A phenylalanine on a helix, with an acidic residue on either side, marks this site on a YlxR family protein from Mesomycoplasma. The binder is an antibody Fv. All structures and rankings here come from predictions of the interface, and none has been tested experimentally.

Target: MKNNKSYSRKCIFTGEILEIDKLLRFTKNKSNIVIFDKDKNLQGRGSYLKNDFEIVTKALDKKSFNRSFKMNISKENYEELRKEVILFYGKN

Starting Fv: VH: EVQLVESGGGLVQPGGSLRLSCAASGFKEDIPFNHWVRQAPGKGLEWVASIFPLAGDTSYADSVKGRFTISADTSKNTAYLQMNSLRAEDTAVYYCARLVFRLSPPFTIFDYWGQGTLVTVSS VL: DIQMTQSPSSLSASVGDRVTITCRASQSDRYIFAWYQQKPGKAPKLLIYSADSLASGVPSRFSGSRSGTDFTLTISSLQPEDFATYYCQQKLLNLSTFGQGTKVEIK

Predicted starting complex, target first:
Amino acid sequence: MKNNKSYSRKCIFTGEILEIDKLLRFTKNKSNIVIFDKDKNLQGRGSYLKNDFEIVTKALDKKSFNRSFKMNISKENYEELRKEVILFYGKN
Amino acid sequence: EVQLVESGGGLVQPGGSLRLSCAASGFKEDIPFNHWVRQAPGKGLEWVASIFPLAGDTSYADSVKGRFTISADTSKNTAYLQMNSLRAEDTAVYYCARLVFRLSPPFTIFDYWGQGTLVTVSS
Amino acid sequence: DIQMTQSPSSLSASVGDRVTITCRASQSDRYIFAWYQQKPGKAPKLLIYSADSLASGVPSRFSGSRSGTDFTLTISSLQPEDFATYYCQQKLLNLSTFGQGTKVEIK
Repeated sequence: MKNNKSYSRKCIFTGEILEIDKLLRFTKNKSNIVIFDKDKNLQGRGSYLKNDFEIVTKALDKKSFNRSFKMNISKENYEELRKEVILFYGKN
Repeated sequence: EVQLVESGGGLVQPGGSLRLSCAASGFKEDIPFNHWVRQAPGKGLEWVASIFPLAGDTSYADSVKGRFTISADTSKNTAYLQMNSLRAEDTAVYYCARLVFRLSPPFTIFDYWGQGTLVTVSS
Repeated sequence: DIQMTQSPSSLSASVGDRVTITCRASQSDRYIFAWYQQKPGKAPKLLIYSADSLASGVPSRFSGSRSGTDFTLTISSLQPEDFATYYCQQKLLNLSTFGQGTKVEIK
């Protein structure tokens, strides 16, 4: 359920607390696959990164979602997330 | 053995047109972004245009909007710059460049440049 | 739109000097930052990508840093081959702007 007012979350990589419009959202589906929630409309627990290409790519390299989702996330899942992030930032 | 080769430069009168080509070889399983960058004699680098072929997105510098068109033919691994309504201030060496990402960690970008092709716009 | 302000436009230095070149960007939230070296008659050479990552084959005397929208290239001990023009670049993956350049000359 989306609130009718803005809220803040912590970037799991930098520790900064930012308004939601300055963050990217990631969530885990029922198959324990981490998904980039581009539109911030998927169900489930969210994990957030500052909306900054270099921060996001560093966080993926450090496997930051393993800690935030408390699981070992596959190499293939991180490669797909990297592809999705590149596509997101490559669009106008 | 990655290579980018520009072609199509030359001498043209003001108001004329040229089409530049950038042929790429040796790239595999990449997410490429193609760019044109120019440098007027004795001046700095100026970004001109970009295309992201996977998404079909194009972008242009204000100085060339409406006159230049970037395109790509992915089957030929070639990017193009169609330059119309050329002006003396378009005189420059034109470089093509290609930004390529590695999907496996660590994050690494590869930035490849061609040798440049000279465009001279003069009476 | 994105804008890059690079300073200084030129500087004179001696071999062994520490050299610092700065760029300020108007925005930083979706951009990759790079530093390039260019010698006359040659294509630009990538030195630093992602603000602080050394490109392959670049000597460790080159370093980059970021503070918000401020970006810095440092040469810790200038060598004779480092006399060149340096450019910062801010780019989206499909959009880019260069700084005006900094010519580093021998004193």

Numbering is sequential along each chain. Antibody residues are marked heavy or light, and all others are the target's.

That phenylalanine is Phe53. At the start, it and Ile86 meet hydrophobic side chains from CDR-H3 and CDR-L3, while CDR-H2 covers Leu87 and the target's C-terminal tail. Light Asp52 forms a salt bridge with Lys58, and light Arg66 pairs with target Asp52 and Glu54. Each mutant is built on the best design so far, the incumbent, and compared with it.

Heavy Asp57→Arg/light Ile32→Leu/light Phe33→His ranks better and becomes the incumbent. Heavy Arg57 lies against Lys91, whereas the aspartate hydrogen-bonded to the Asn92 backbone. Light Leu32 still meets Phe53, and light His33 keeps its backbone hydrogen bond to Glu54 while adding packing there. A polar ring plausibly suits that acid better than phenylalanine does, though no mutation is isolated. The gain comes despite losses elsewhere, including the bond from heavy Thr58 to Asn92.

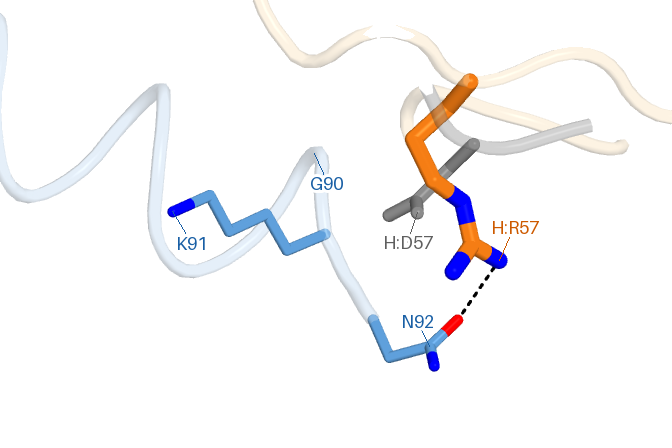
Heavy Asp57→Arg beside target Gly90, Lys91 and Asn92, with the old side chain gray, the new one orange and target residues blue. In every panel, a dashed line is a polar contact in that particular model; the discussion ignores those that don't recur across predictions.

Heavy Arg102→Val/heavy Phe107→Asp ranks far worse, and no reliable complex emerges. In the incumbent, heavy Arg102 only grazes Arg82, but heavy Phe107 sits against Thr57, Asp61 and Arg82, with its backbone bonded to Asp61. Removing the ring and putting a carboxylate near Asp61 is the likelier problem.

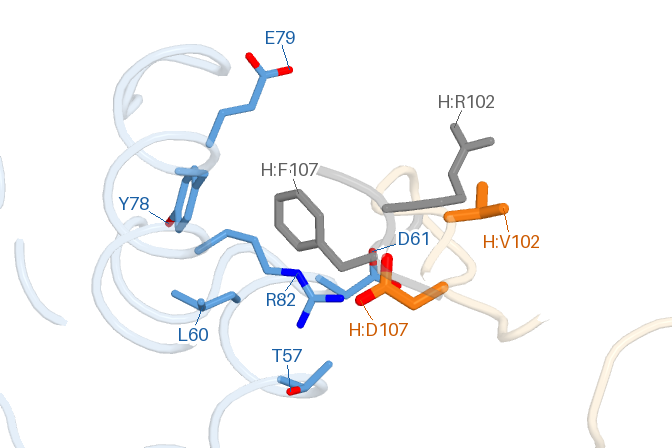
Heavy Arg102→Val/heavy Phe107→Asp overlaid on the incumbent's pose, near target Thr57, Asp61 and Arg82.

For heavy Arg57→Gln/heavy Ser104→Asp, the predicted effect is negative. The Fv docks differently, with heavy Gln57 reaching Glu84 and the Phe36 backbone instead of Lys91. Heavy Ser104 had hydrogen-bonded to Glu79, while the aspartate finds no stable partner, perhaps because the acids repel.

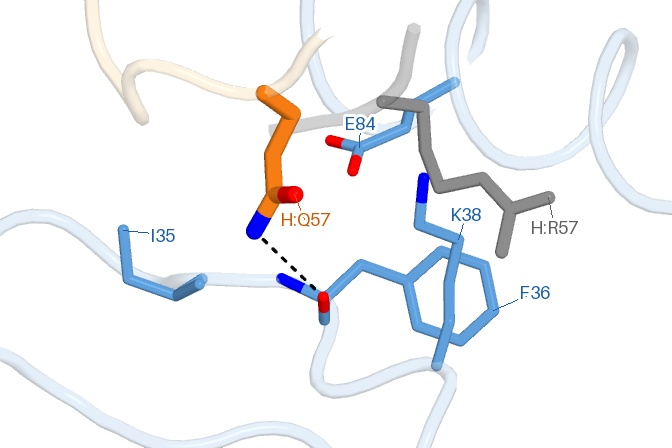
Heavy Arg57→Gln near target Phe36 and Glu84, with the old binder overlaid on the new pose.

Heavy Phe101→Tyr/light Leu93→Ala/light Asn94→Leu ranks lower. Heavy Tyr101 preserves the ring's contacts with Phe53 and Ile86, and light position 94 is marginal before and after. Light Leu93, however, spanned Phe53, Ile86, Tyr89 and Gly90, and alanine just reaches Gly90. That lost hydrophobic packing probably matters most, although heavy Phe107 also loses its bond to Asp61.

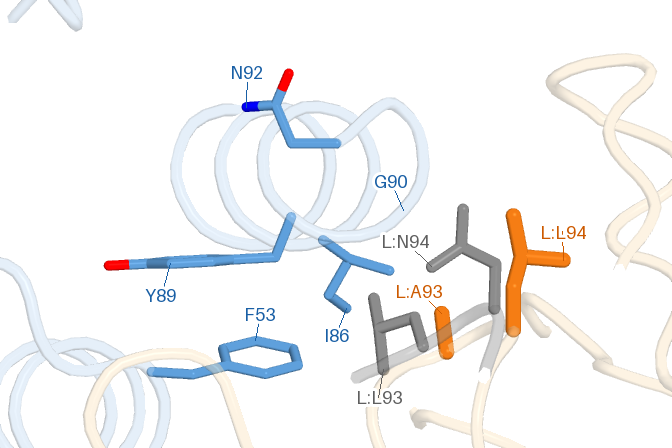
Light Leu93→Ala/light Asn94→Leu with target Phe53, Ile86, Tyr89, Gly90 and Asn92.

Heavy Ile31→Thr/heavy Phe107→Trp is computed to be unfavorable. The threonine retains little of the isoleucine's contact with Ile86. Heavy Trp107 rests on Glu79 and Arg82, giving up Thr57 and Asp61, which suggests that the larger ring cannot sit where phenylalanine does.

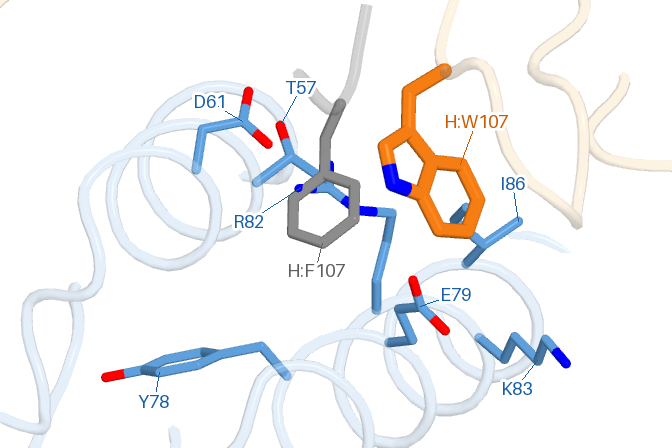
Heavy Phe107→Trp among target Thr57, Asp61, Glu79 and Arg82.

With heavy Pro105→Arg/light Leu93→Gln, the design ranks far lower and cannot be placed confidently on the target. The proline lay against Lys75, where arginine would bring like charges together, and glutamine puts a polar amide into the patch around Phe53 and Ile86. Either could be responsible.

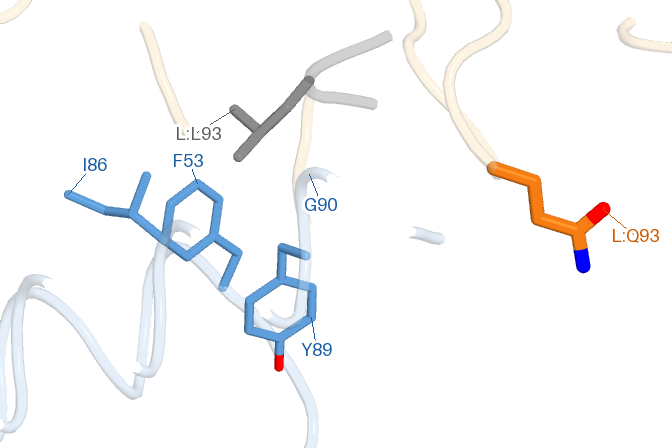
Light Leu93→Gln overlaid on the incumbent's pose, with target Phe53, Ile86, Tyr89 and Gly90.

Heavy Leu54→Tyr/heavy Phe107→Glu ranks worse. The tyrosine loses the leucine's packing against Leu87, and nearby heavy Phe52 leaves Gly90. Heavy Glu107 only brushes Asp61 and Arg82. Although it might be expected to pair with Arg82, no salt bridge appears to replace the ring's packing.

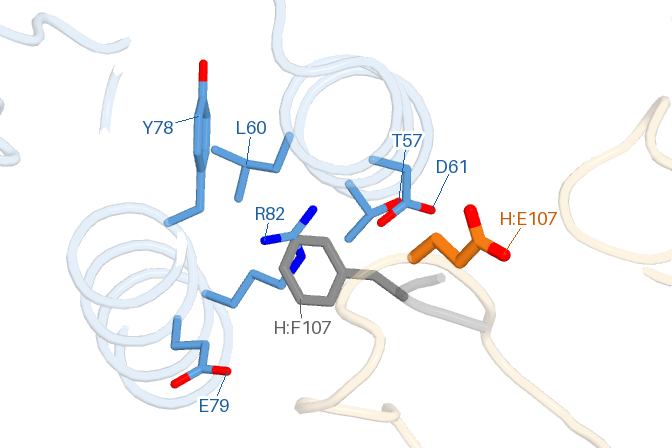
Heavy Phe107→Glu near target Thr57, Asp61 and Arg82.

The predicted effect of heavy Ile31→Asp/light Leu32→Ile is negative. The light mutation restores the starting residue and still contacts Phe53. Heavy Asp31 loses Ile86, as one might expect of a charge facing a hydrophobic side chain. That may explain the drop, which occurs even though heavy Leu103 regains packing with Arg82.

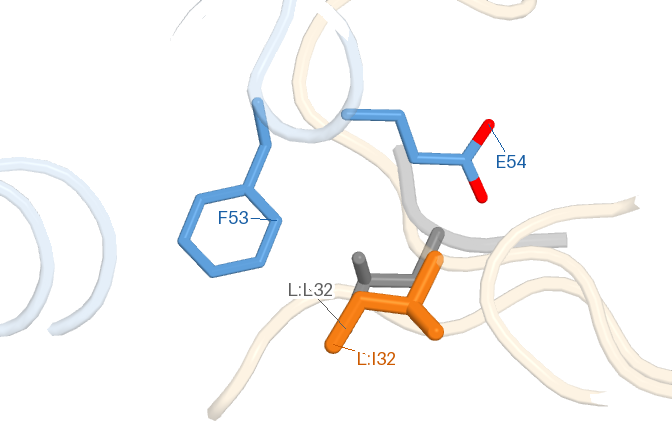
Light Leu32→Ile beside target Phe53 and Glu54.

Heavy Phe107→His/light Asp29→Pro/light Arg30→Glu is computed to be strongly unfavorable. No dependable pose remains, so the old contacts are the only guide. Histidine is smaller and more polar than the ring it replaces by Thr57 and Arg82. Light Arg30 had leaned on Tyr89 and bonded to the Asn92 backbone, an arrangement that charge reversal could disrupt. Light Asp29 made little contact, but proline could distort its loop.

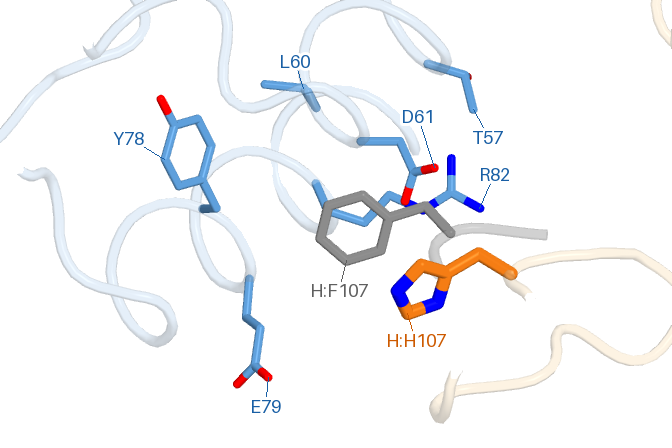
Heavy Phe107→His overlaid on the incumbent's pose, near target Thr57, Asp61 and Arg82.

Light Ser50→Ala/light Leu93→Asp ranks far worse, again without a trustworthy complex. The serine only skimmed Glu54 and Lys58, so suspicion falls on light Asp93. Burying a carboxylate against Phe53, Ile86 and Tyr89 would strip away its water without supplying a countercharge.

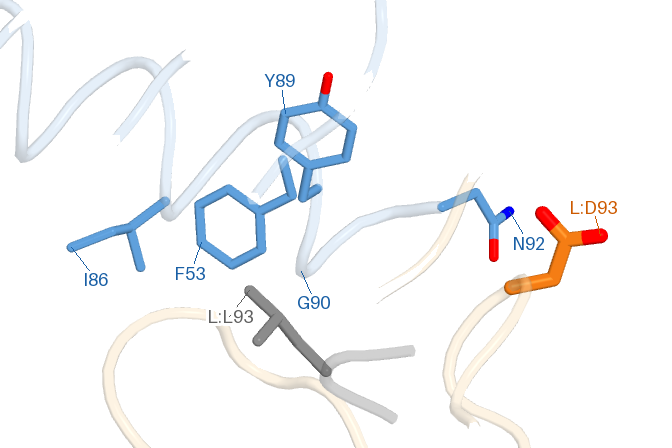
Light Leu93→Asp overlaid on the incumbent's pose, with target Phe53, Ile86 and Tyr89.

Heavy Phe52→Val/heavy Arg57→Ser/heavy Leu103→Phe ranks about level, and the incumbent stays. Heavy Val52 largely withdraws from Leu87 and Gly90, while heavy Ser57 trades Lys91 for a hydrogen bond to the Gly90 backbone. Heavy Phe103 lies across Glu79, Arg82 and Lys83, where leucine made only slight contact. Elsewhere, packing shifts and the backbone bonds to Asp61 and Glu54 disappear. Gains and losses seem to cancel.

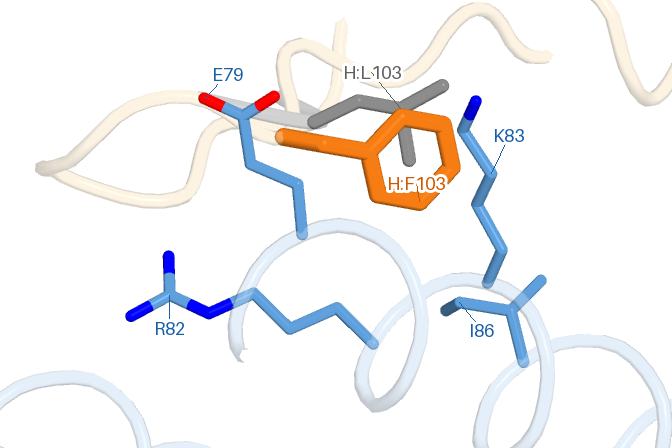
Heavy Leu103→Phe with target Glu79, Arg82, Lys83 and Ile86.

Heavy Ala55→Phe/light Leu92→Asn ranks higher, and both mutations carry forward. The alanine scarcely reached Lys91, whereas heavy Phe55 settles against Leu87. Light Asn92 just touches Phe53 and Tyr89 from a position that had no steady contact. Covering Leu87 with a ring is a plausible benefit, but the wider interface also adjusts. Light Asp29 gains target Asp52 and light Arg30 bonds to the Phe88 backbone, while heavy Ile31 leaves Ile86, heavy Phe52 leaves Gly90 and light Leu93 leaves Phe53.

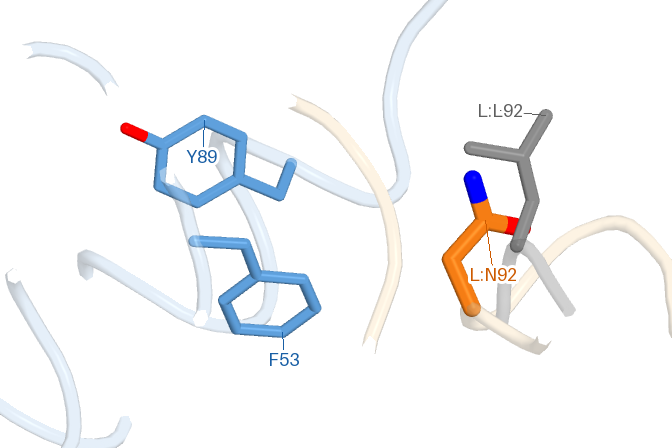
Light Leu92→Asn near target Phe53 and Tyr89, with the old binder overlaid on the new pose.

Heavy Thr108→His/light Asp52→Pro ranks lower than this new incumbent. Heavy position 108 loses its backbone hydrogen bond to Arg82, and proline removes the salt bridge to Lys58. Light Ser50 picks up Glu54 and light Ala51 switches its backbone bond from Glu54 to Lys58, apparently without making up the difference.

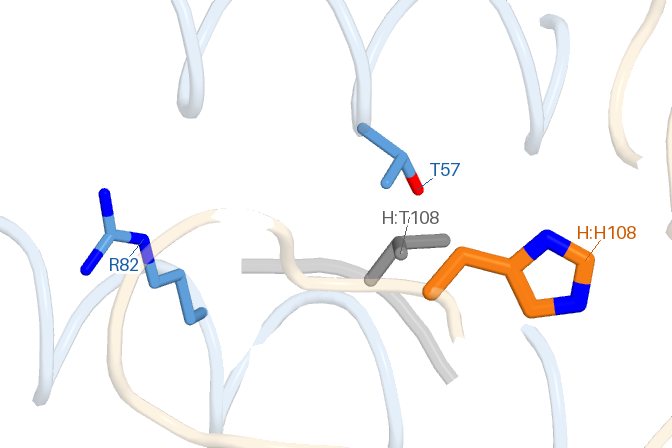
Heavy Thr108→His with target Thr57 and Arg82.

Heavy Lys28→Thr/heavy Asp30→Ser is computed to be favorable and takes over as incumbent. Both mutations replace charged CDR-H1 side chains with small, neutral polar ones. Neither position steadily touches the target before or after, so the contacts do not explain the gain.

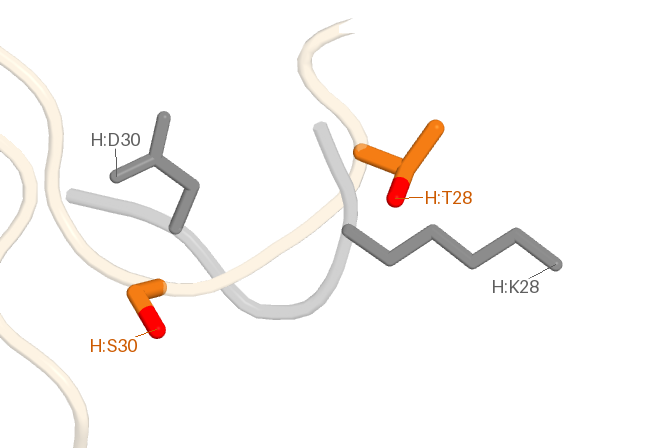
Heavy Lys28→Thr/heavy Asp30→Ser, with no target residue close enough to draw.

For heavy Arg57→Ile/heavy Phe101→Ile/light Asn94→Asp, the predicted effect is strongly negative. In the incumbent, heavy Arg57 and light Asn94 both hydrogen-bond to the Gly90 backbone. Heavy Ile57 loses contact, and light Asp94 bonds to the Asn92 backbone instead. Neither new side chain normally donates a hydrogen bond, so the Gly90 carbonyl at the helix end may go unsatisfied. Heavy Ile101 still meets Ile86, though losing the ring could also contribute.

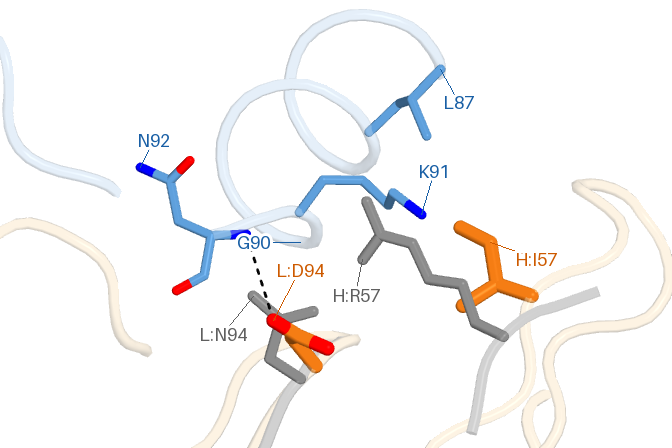
Heavy Arg57→Ile/light Asn94→Asp around target Leu87, Gly90, Lys91 and Asn92.

Heavy Arg102→Ile/light Ala51→Met ranks far lower and yields no convincing docked structure. Light Ala51 is close enough to bond to Glu54 through its backbone, so methionine may crowd that spot. Heavy Arg102 hardly contacts Arg82, yet both mutants that replace it with a β-branched residue fare very poorly. It may help shape CDR-H3, although neither mutant isolates it.

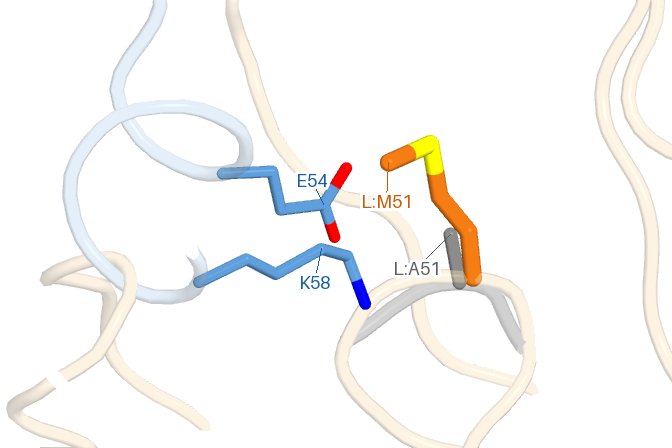
Light Ala51→Met overlaid on the incumbent's pose, beside target Glu54 and Lys58.

Heavy Phe55→Leu/heavy Phe107→Asn ranks far worse. Heavy Leu55 meets Gly90 instead of Leu87. Heavy Phe107 is nestled among Thr57, Leu60, Arg82, Val85 and Ile86 in the incumbent, and asparagine holds none of those contacts. Emptying this largely nonpolar pocket probably outweighs the new contacts of heavy Phe101 with Phe53 and heavy Thr108 with Asp61.

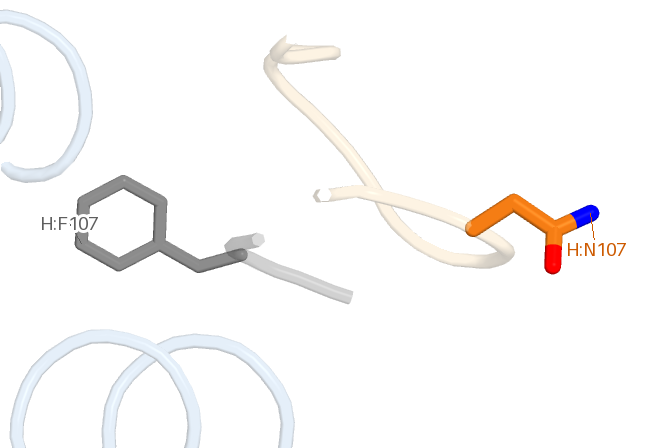
Heavy Phe107→Asn, with the old binder overlaid on the new pose and no target residue close enough to draw.

The best design overall carries heavy Lys28→Thr/Asp30→Ser/Ala55→Phe/Asp57→Arg and light Ile32→Leu/Phe33→His/Leu92→Asn. It ranks far better than the start, and its interface is predicted with confidence.

Final Fv: VH: EVQLVESGGGLVQPGGSLRLSCAASGFTESIPFNHWVRQAPGKGLEWVASIFPLFGRTSYADSVKGRFTISADTSKNTAYLQMNSLRAEDTAVYYCARLVFRLSPPFTIFDYWGQGTLVTVSS VL: DIQMTQSPSSLSASVGDRVTITCRASQSDRYLHAWYQQKPGKAPKLLIYSADSLASGVPSRFSGSRSGTDFTLTISSLQPEDFATYYCQQKNLNLSTFGQGTKVEIK

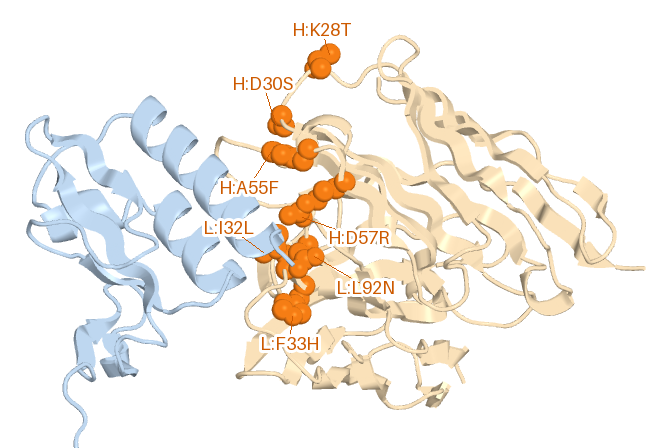
The final complex, with the target pale blue, the binder pale orange and side chains that differ from the start as orange spheres.

Since every mutant combines mutations, the lessons for single positions are inferences. The predictions favor a hydrophobic center: phenylalanine at heavy 107 between the helices bearing Thr57 and Arg82, heavy Phe101 and light Leu93 against Ile86, a ring at heavy 55 over Leu87, and light Leu32 against Phe53.

Around that center they favor polar partners. These include hydrogen-bond donors at heavy 57 and light 94 for the Gly90 backbone, light Arg30 by Tyr89 and the tail, light His33 and light Arg66 at Glu54, and light Asp52 opposite Lys58. Small polar residues are favored at heavy 28 and 30, for reasons the contacts do not reveal.

The predictions disfavor polar, charged or bulkier replacements at heavy 107, small or polar ones at light 93, and new acids near Asp61 or Glu79. They also suggest keeping light 51 small and leaving heavy Arg102 in place, despite how little it touches the target.